Nanobody substitutions against an archaeal SRP19

The surface covered by this nanobody comprised one face of a helix, a neighbouring strand and the loops around them, with acidic, basic and nonpolar side chains lying close together. It belonged to the signal recognition particle 19 kDa protein (SRP19) of a Candidatus Bathyarchaeota archaeon. All structures and outcomes here were predicted by a structural model, and none was verified by experiment.

Target sequence: MDKGLAQVRRRDKIIIWPVYVDSSKTRREGRRIPLRIGVNSPRLSELIEAAERLGLEPEPNPEAAHPRTWWNKTGYILVKGKEAKSKILIGLASKIREIRLSREAPLKKKMDKGR

Starting nanobody: QVQLQESGGGLVQPGGSLRLSCAASGSTSSIFMMGWYRQVPGKERELVATITKSGYTYFADSARGRFTISRGNAKNTVYLQMNNLKPEDTAVYYCWSLDEGSIGPGTWGQGTQVTVSS

Folding the sequences together gives this model.
């Protein structure tokens, strides 16, 4: 087994565009996960926060635009991940959803329980 | 509607230190993250360091161990302390900020030149 023929020094990082997990976009526009699993209009900040909480060491590249939506500079993040890209995307979408719910849910439960 | 103003750039000898400052003004209460990027002519802008409002920091490999990043929350200012500077650190350093609710990829400062030369 010859591992010396290919140098993959900087390929341990994976490019994650917000559109990959965006349920408001079609697969032609760049969505890479099933619609029901995605999140509506994810922000770069939410993607960074989700990646941070998952321990993926996010590196933002904010000036970039995805080729299929070149008119919309959303930026992307590079993440340190050893799992398959699809599993990372599903995890990111789930974490964004979790973050969104936690900002709403604690207030509602506190109000309900404080009765 | 955040405006960013960098300061602290200049000429320094190899092995020297500089401290960059970036002051944010305008609608600063929604800033989620601030940081520093740098650009050498003919190359793409590259990350140096970032810090979130929760205090999480990230450093590029080239900066880790030599640079530190901190923020004065009351002043909405971020600082980059650069130690043991090398000629390859020569670049224009740009402050960057990202708001929680921003549709776009954030806001850039005008840049400050750092030159490390013998």
């Amino acid at each position: 087994m010859d591992k010396g023929l290919a140098q993959v020094r900087r390929r341990d990082k994976i490019i994650i565009w917000p559109v990959y997990v965006d349920s408001s976009k079609t697969r032609r526009e760049g969505r890479r996960i099933p619609l029901r699993i995605g999140v509506n209009s994810p922000r770069l900040s939410e993607l960074i926060e989700a990646a941070e909480r998952l321990g993926l060491e996010p590196e933002p590249n904010p000036e970039a635009a995805h080729p299929r939506t070149w008119w919309n500079k959303t930026g992307y993040i590079l993440v340190k991940g050893k799992e398959a890209k699809s599993k990372i995307l599903i995890g990111l979408a789930s974490k964004i959803r979790e973050i969104r719910l936690s900002r709403e849910a604690p207030l509602k439960k506190k109000m309900d329980k404080g009765r | 509607q955040v405006q960013l103003q960098e300061s602290g750039g200049g000429l320094v000898q190899p092995g020297g230190s500089l401290r960059l400052s970036c002051a944010a003004s305008g609608s600063t209460s929604s800033i989620f993250m601030m940081g520093w990027y740098r650009q050498v002519p003919g190359k793409e802008r590259e990350l140096v360091a970032t810090i979130t409002k929760s205090g999480y920091t990230y450093f590029a490999d080239s900066a880790r161990g030599r640079f530190t990043i901190s923020r004065g929350n009351a002043k909405n200012t971020v600082y980059l302390q650069m130690n043991n500077l090398k000629p390859e650190d020569t670049a224009v350093y740009y402050c960057w900020s990202l708001d929680e609710g921003s549709i776009g990829p954030g806001t850039w400062g005008q840049g400050t030149q750092v030159t490390v030369s013998s």

Residues were numbered sequentially along each chain, without an antibody scheme. Initially, binder Phe32, Met33 and Leu98 lay against the target helix, while binder Tyr37, Trp96, Pro105 and Trp108 gathered around target Pro62. Each mutant was built on the incumbent, the best design so far, and compared with it. Substitutions were carried forward only where stated.

Y56L/L98G replaced Tyr56 in CDR2, which rested on target Glu52, and Leu98 in CDR3, which covered target Leu44 and Ser45. This mutant was predicted to bind far worse. Leu56 only grazed Glu52 and Gly98 held no lasting contact. Lost packing along the helix probably mattered, though the two costs could not be separated.

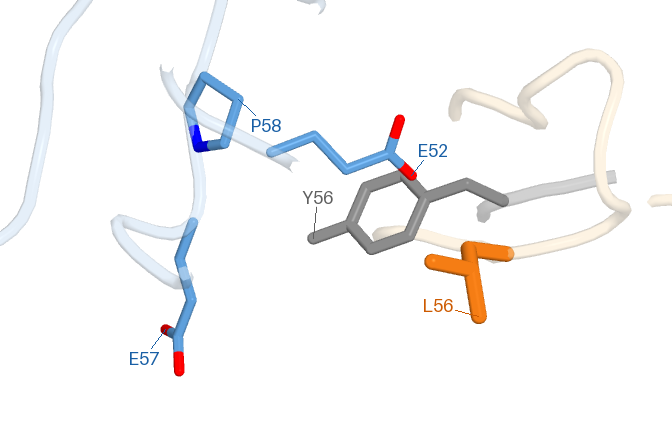
Y56L beside target Glu52, Glu57 and Pro58, with the old side chain gray, the new one orange and target residues blue. Here and below, any dashes link polar atoms that lie close in one sampled model; the text goes by what most predictions agree on, which may be fewer bonds.

K53N/Y56R changed CDR2 at Lys53, which had no regular partner, and Tyr56, which lay against target Glu52. The pair was predicted to be roughly affinity-neutral. Asn53 remained unengaged, and Arg56 merely brushed Glu52, forming no salt bridge despite their opposite charges.

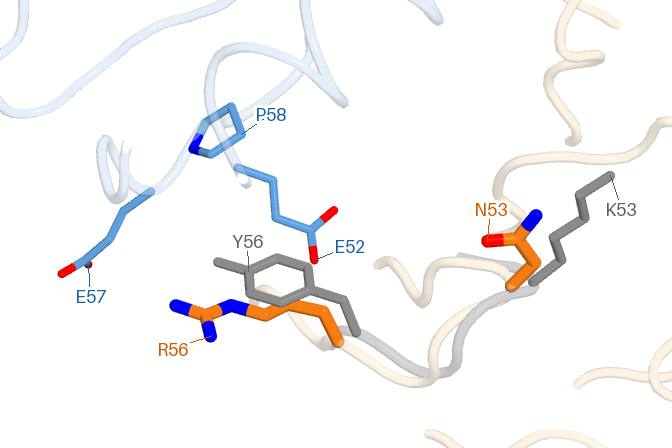
K53N/Y56R with target Glu52, Glu57 and Pro58.

F32I/S102T altered Phe32 in CDR1, which spanned target Ser45, Ile48 and Glu49, and Ser102 in CDR3, which skimmed target Arg43. It likely disfavored complex formation. Ile32 retained only Ser45, and Thr102 stayed peripheral. A compact branched side chain may have covered the helix less well than the ring.

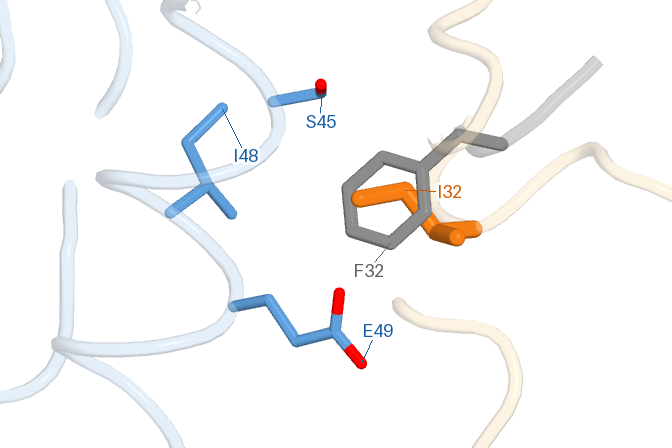
F32I with target Ser45, Ile48 and Glu49.

S102N changed only the serine at the edge of target Arg43. In the model, the complex formed about as readily. Asn102 found no stable partner, suggesting that the serine's faint contact had contributed little.

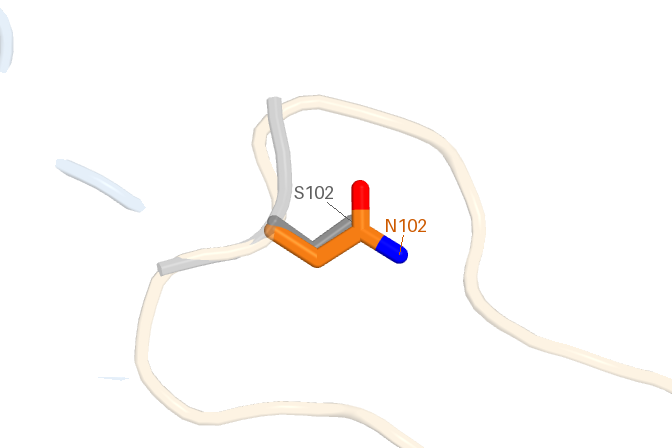
S102N, with no target residue near enough to be drawn.

T52S/W96V replaced Thr52 in CDR2, lightly touching target Glu52, and Trp96 in CDR3, seated on target Pro60 and Pro62. With both in the sequence, expected affinity was far lower. The binder could not be placed reliably, so its new contacts were unknown. Aromatic rings pack well against proline, making the missing tryptophan the likelier cause.

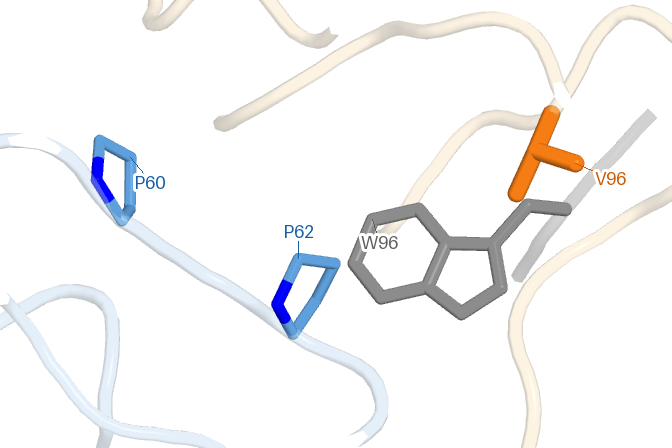
W96V with target Pro60 and Pro62.

Y58H/L98T changed Tyr58 in CDR2, which hydrogen-bonded to target Lys13 and Glu59 and leaned on Glu57, and binder Leu98, over target Leu44 and Ser45. All told, the mutant was predicted to bind more weakly. His58 kept only Glu59, and Thr98 scarcely reached Ser45. Either retreat could have contributed.

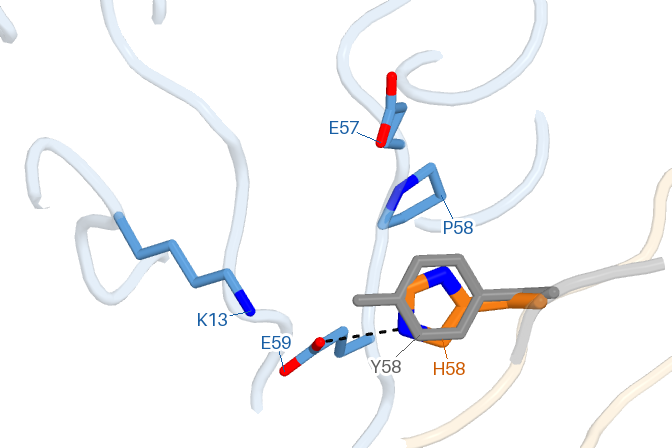
Y58H with target Lys13, Glu57, Pro58 and Glu59.

Y58Q/S102K exchanged the same hydrogen-bonding tyrosine and the serine near target Arg43. For this mutant, modelled binding was essentially no different. Gln58 made only glancing contacts, as did Lys102. The tyrosine's hydrogen bonds thus seemed dispensable, which cast suspicion on L98T in the previous mutant.

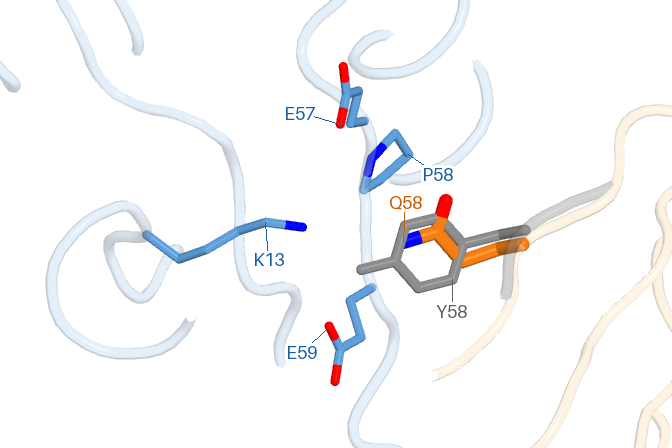
Y58Q with target Lys13, Glu57, Pro58 and Glu59.

Y56R/D99E replaced Tyr56, against target Glu52, and Asp99 in CDR3, just touching target Ser45. The pair was predicted to be affinity-enhancing and became the incumbent. Arg56 formed a salt bridge with Glu52, binder Thr52 settled against that glutamate, and binder Leu98 traded target Leu44 for Ile48. Glu99 remained marginal. Charge pairing plausibly helped, but Y56R had brought neither bridge nor gain alongside K53N, so it could not take sole credit.

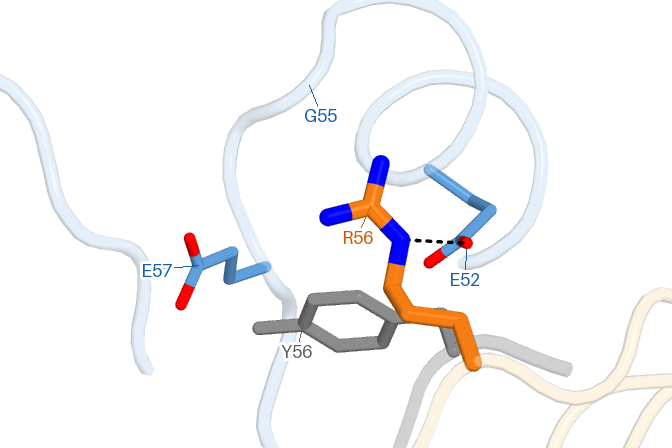
Y56R with target Glu52, Gly55 and Glu57, the old binder overlaid on the new pose.

T52R/W96I changed Thr52, now against target Glu52, and Trp96, now on target Ile48, Pro60 and Pro62. It likely disfavored complex formation, by a large margin. The binder shifted, and although Arg52 made a salt bridge with Glu52, Ile96 held only Pro62. As with valine, a smaller side chain apparently could not replace the broad indole ring.

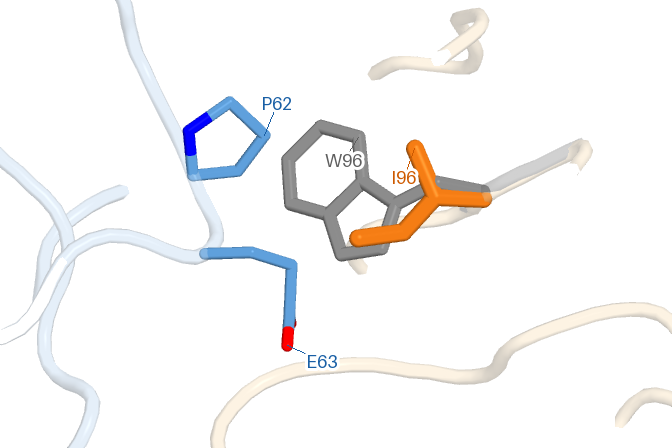
W96I with target Pro62 and Glu63, the old binder overlaid on the new pose.

G101Y replaced a CDR3 glycine that skirted target Arg43, Ser45 and Arg103. The modelled complex formed less readily. Tyr101 packed against target Arg103, but binder Thr52 lost its packing with target Glu52, and binder Arg64 approached the like-charged target Arg11. Accommodating the ring may have cost more than its contact returned.

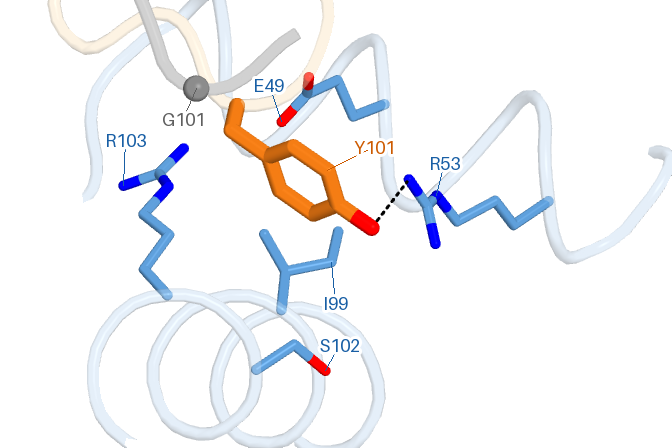
G101Y with target Glu49, Arg53, Ile99, Ser102 and Arg103, the old binder overlaid on the new pose.

M33T exchanged the CDR1 methionine lying on target Ile48. Once it was in the sequence, predicted affinity was lower. Thr33 had no persistent contact, binder Leu98 also left Ile48, and binder Arg56 lost its salt bridge. Methionine's long nonpolar chain probably supported its neighbours' contacts as well as its own.

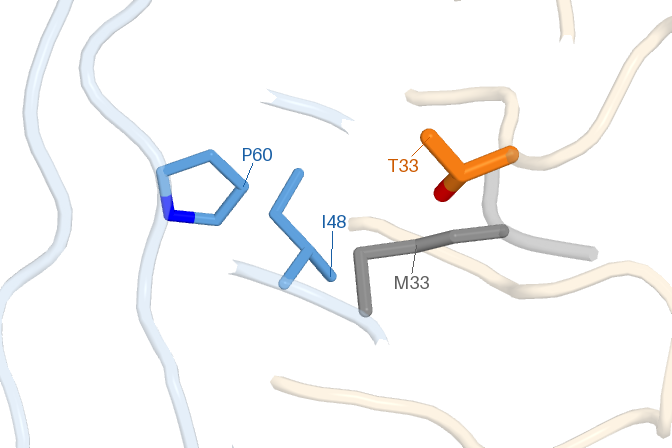
M33T with target Ile48 and Pro60.

G101E put an acid in place of the glycine near target Arg43, Ser45 and Arg103. Overall, this mutant was expected to bind more weakly. Glu101 made a backbone hydrogen bond to Arg43 but no salt bridge, and binder Thr52 again slipped from target Glu52. Setbacks with such different side chains suggested that the loop benefited from glycine's small size or flexibility.

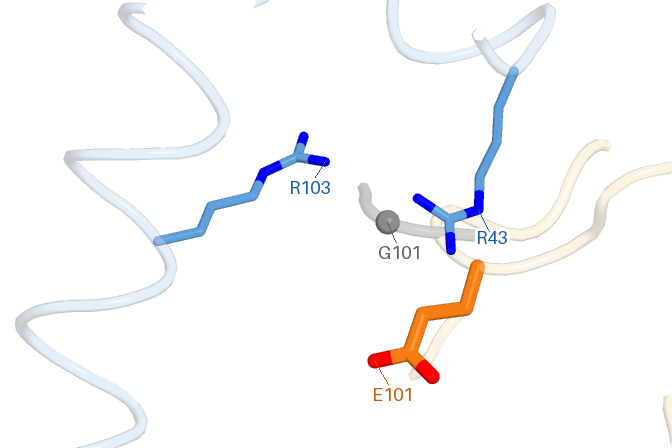
G101E with target Arg43 and Arg103.

Y58I replaced a tyrosine that, in this incumbent, rested on target Glu59. The mutant was computed to bind about equally well. Ile58 lay along target Glu57, Pro58 and Glu59, so nonaromatic packing apparently sufficed here.

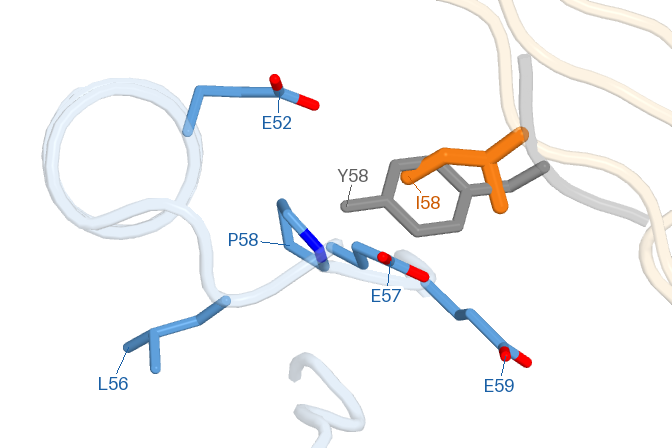
Y58I with target Glu52, Leu56, Glu57, Pro58 and Glu59.

F32H/E99N changed Phe32, on target Ile48 and Glu49, and Glu99, at the fringe of target Ser45. The prediction classed it as affinity-reducing. His32 kept Glu49 and hydrogen-bonded to target Glu52 but left Ile48, while binder Arg56 lost its salt bridge. Asn99 stayed marginal. As with F32I, uncovering Ile48 was a plausible cause, though neither Phe32 substitution was tested alone.

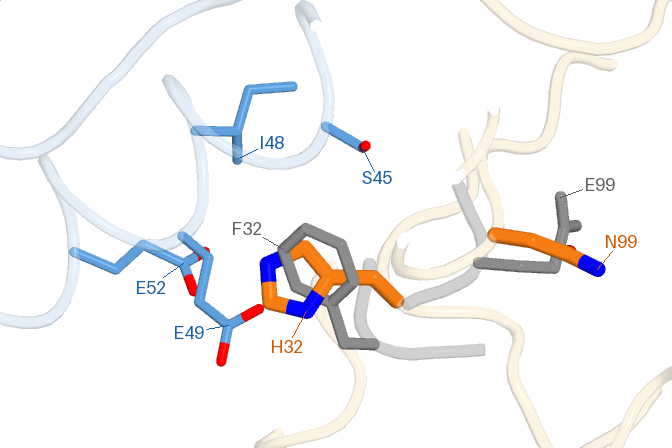
F32H/E99N with target Ser45, Ile48, Glu49 and Glu52.

T52R by itself replaced the threonine against target Glu52. It likely favored complex formation and was carried forward. Arg52 joined binder Arg56 in pairing with that glutamate, and binder Phe32 and Leu98 regained target Ser45 and Leu44, respectively. Like charges also parted, binder Arg64 from target Lys13 and binder Glu100 from target Glu49. Positive charge seemed to suit this acidic spot, which pointed to W96I as the liability in T52R/W96I.

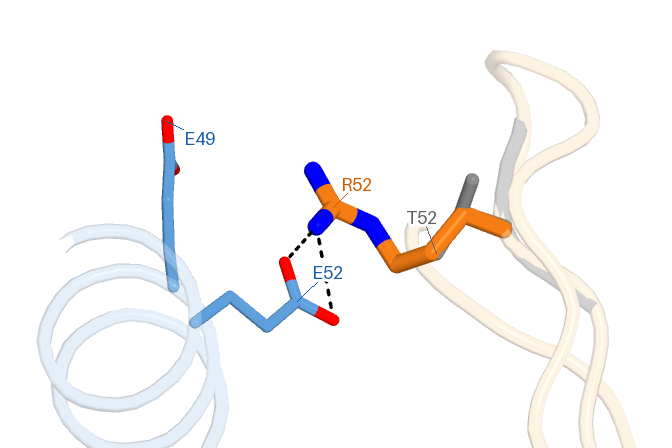
T52R with target Glu49 and Glu52, the old binder overlaid on the new pose.

S54I/P105G altered Ser54 in CDR2, which had no consistent contact, and Pro105 in CDR3, which sat on target Pro62 and Lys73. The modelled complex formed more readily, and this mutant became the incumbent. Ile54 stayed unengaged, while Gly105 only grazed target Leu44, Pro62, Lys73 and Thr74. The contacts did not explain the gain or reveal which substitution supplied it.

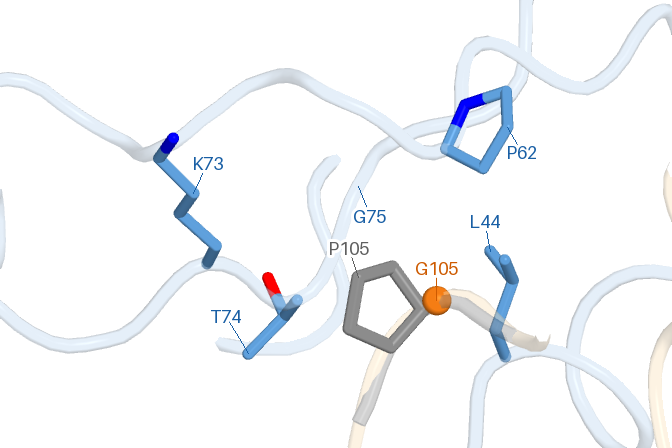
P105G with target Leu44, Pro62, Lys73, Thr74 and Gly75.

I103P replaced a CDR3 isoleucine that by now hardly met target Arg43. With proline in place, expected affinity was about unchanged. Pro103 was similarly peripheral, and a new salt bridge between binder Glu100 and target Arg103 brought no evident benefit.

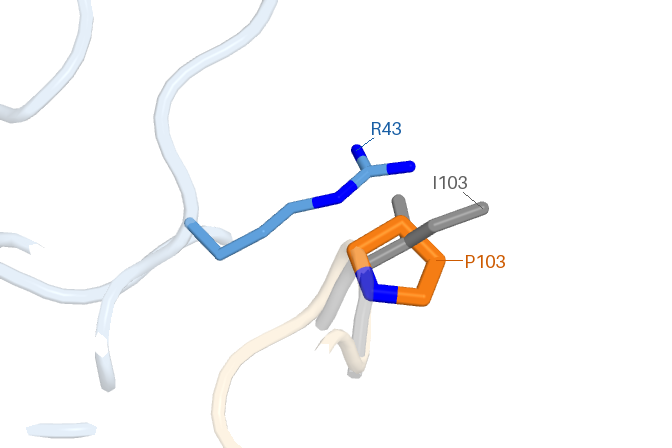
I103P with target Arg43.

Y58L/L98F changed Tyr58, again hydrogen-bonded to target Lys13 and Glu59, and Leu98, on target Leu44 and Ser45. On balance, predicted binding was weaker. Leu58 packed against target Glu57 and Glu59 without hydrogen bonds, Phe98 kept the leucine's partners, and binder Phe32 lost target Glu49. Given the earlier tolerance at binder position 58, the extra bulk at 98 was the likelier cause.

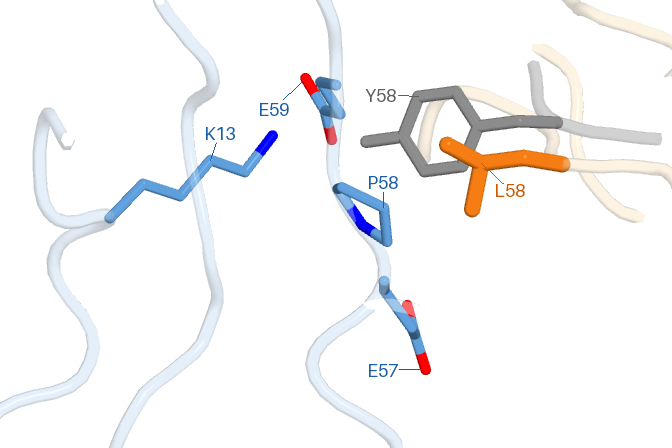
Y58L with target Lys13, Glu57, Pro58 and Glu59.

T50Q/I103E replaced Thr50 in CDR2 and Ile103, in faint contact with target Pro60 and Arg43, respectively. This mutant was modelled as binding worse. Gln50 packed against Pro60 and Glu103 formed a salt bridge with Arg43, but binder Tyr58 switched from target Glu59 to Glu52. That rearrangement, or the cost of stripping water from polar groups, may have outweighed the added contacts.

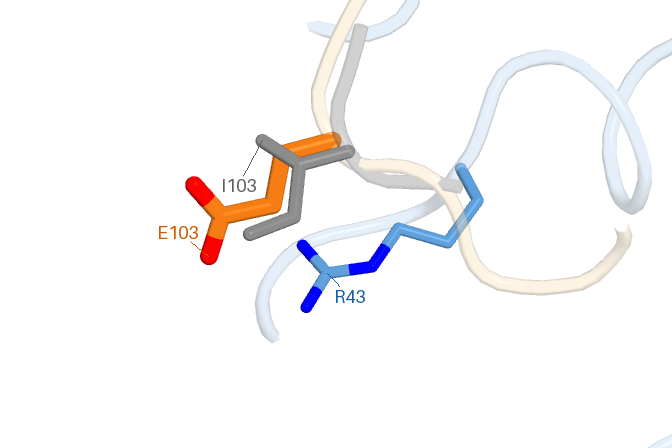
I103E with target Arg43.

The best design overall carried T52R/S54I/Y56R/D99E/P105G. It was predicted to bind far better than the starting nanobody, with a confidently modelled interface.

Final nanobody: QVQLQESGGGLVQPGGSLRLSCAASGSTSSIFMMGWYRQVPGKERELVATIRKIGRTYFADSARGRFTISRGNAKNTVYLQMNNLKPEDTAVYYCWSLEEGSIGGGTWGQGTQVTVSS

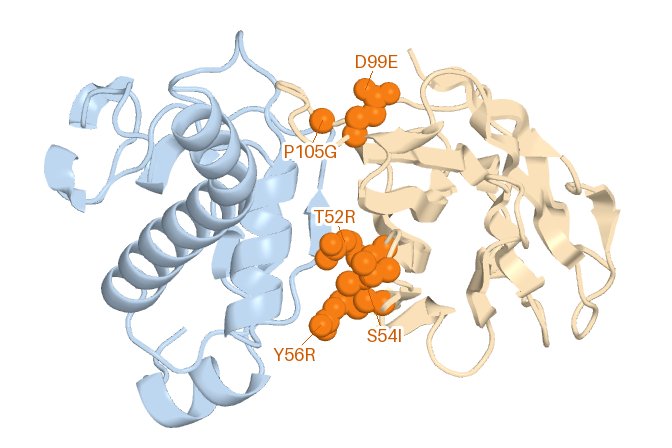
The whole final complex, with the target pale blue, the binder pale orange and side chains that differ from the start as orange spheres.

The predictions favored a nonpolar core with positive charge beside it. In the binder, that meant a broad aromatic Trp96 over target Pro60 and Pro62, Phe32 and Met33 covering target Ile48, a medium-sized Leu98 on target Leu44 and Ser45, and arginines at 52 and 56 paired with target Glu52. Framework residues Tyr37, Leu47 and Trp108 contacted the target from Glu59 to Glu63 but were never varied. Glycine was preferred at binder position 101, while Ile54 and Gly105 were supported only as a pair.

Binder positions 58 and 102 tolerated several side chains, and 103 accepted proline. The predictions went against mutants that shrank binder Trp96, Phe32 or Met33, resized Leu98 or gave Gly101 a side chain, and against T50Q/I103E. A new hydrogen bond or salt bridge did not reliably raise predicted affinity, particularly when existing packing was lost along the way.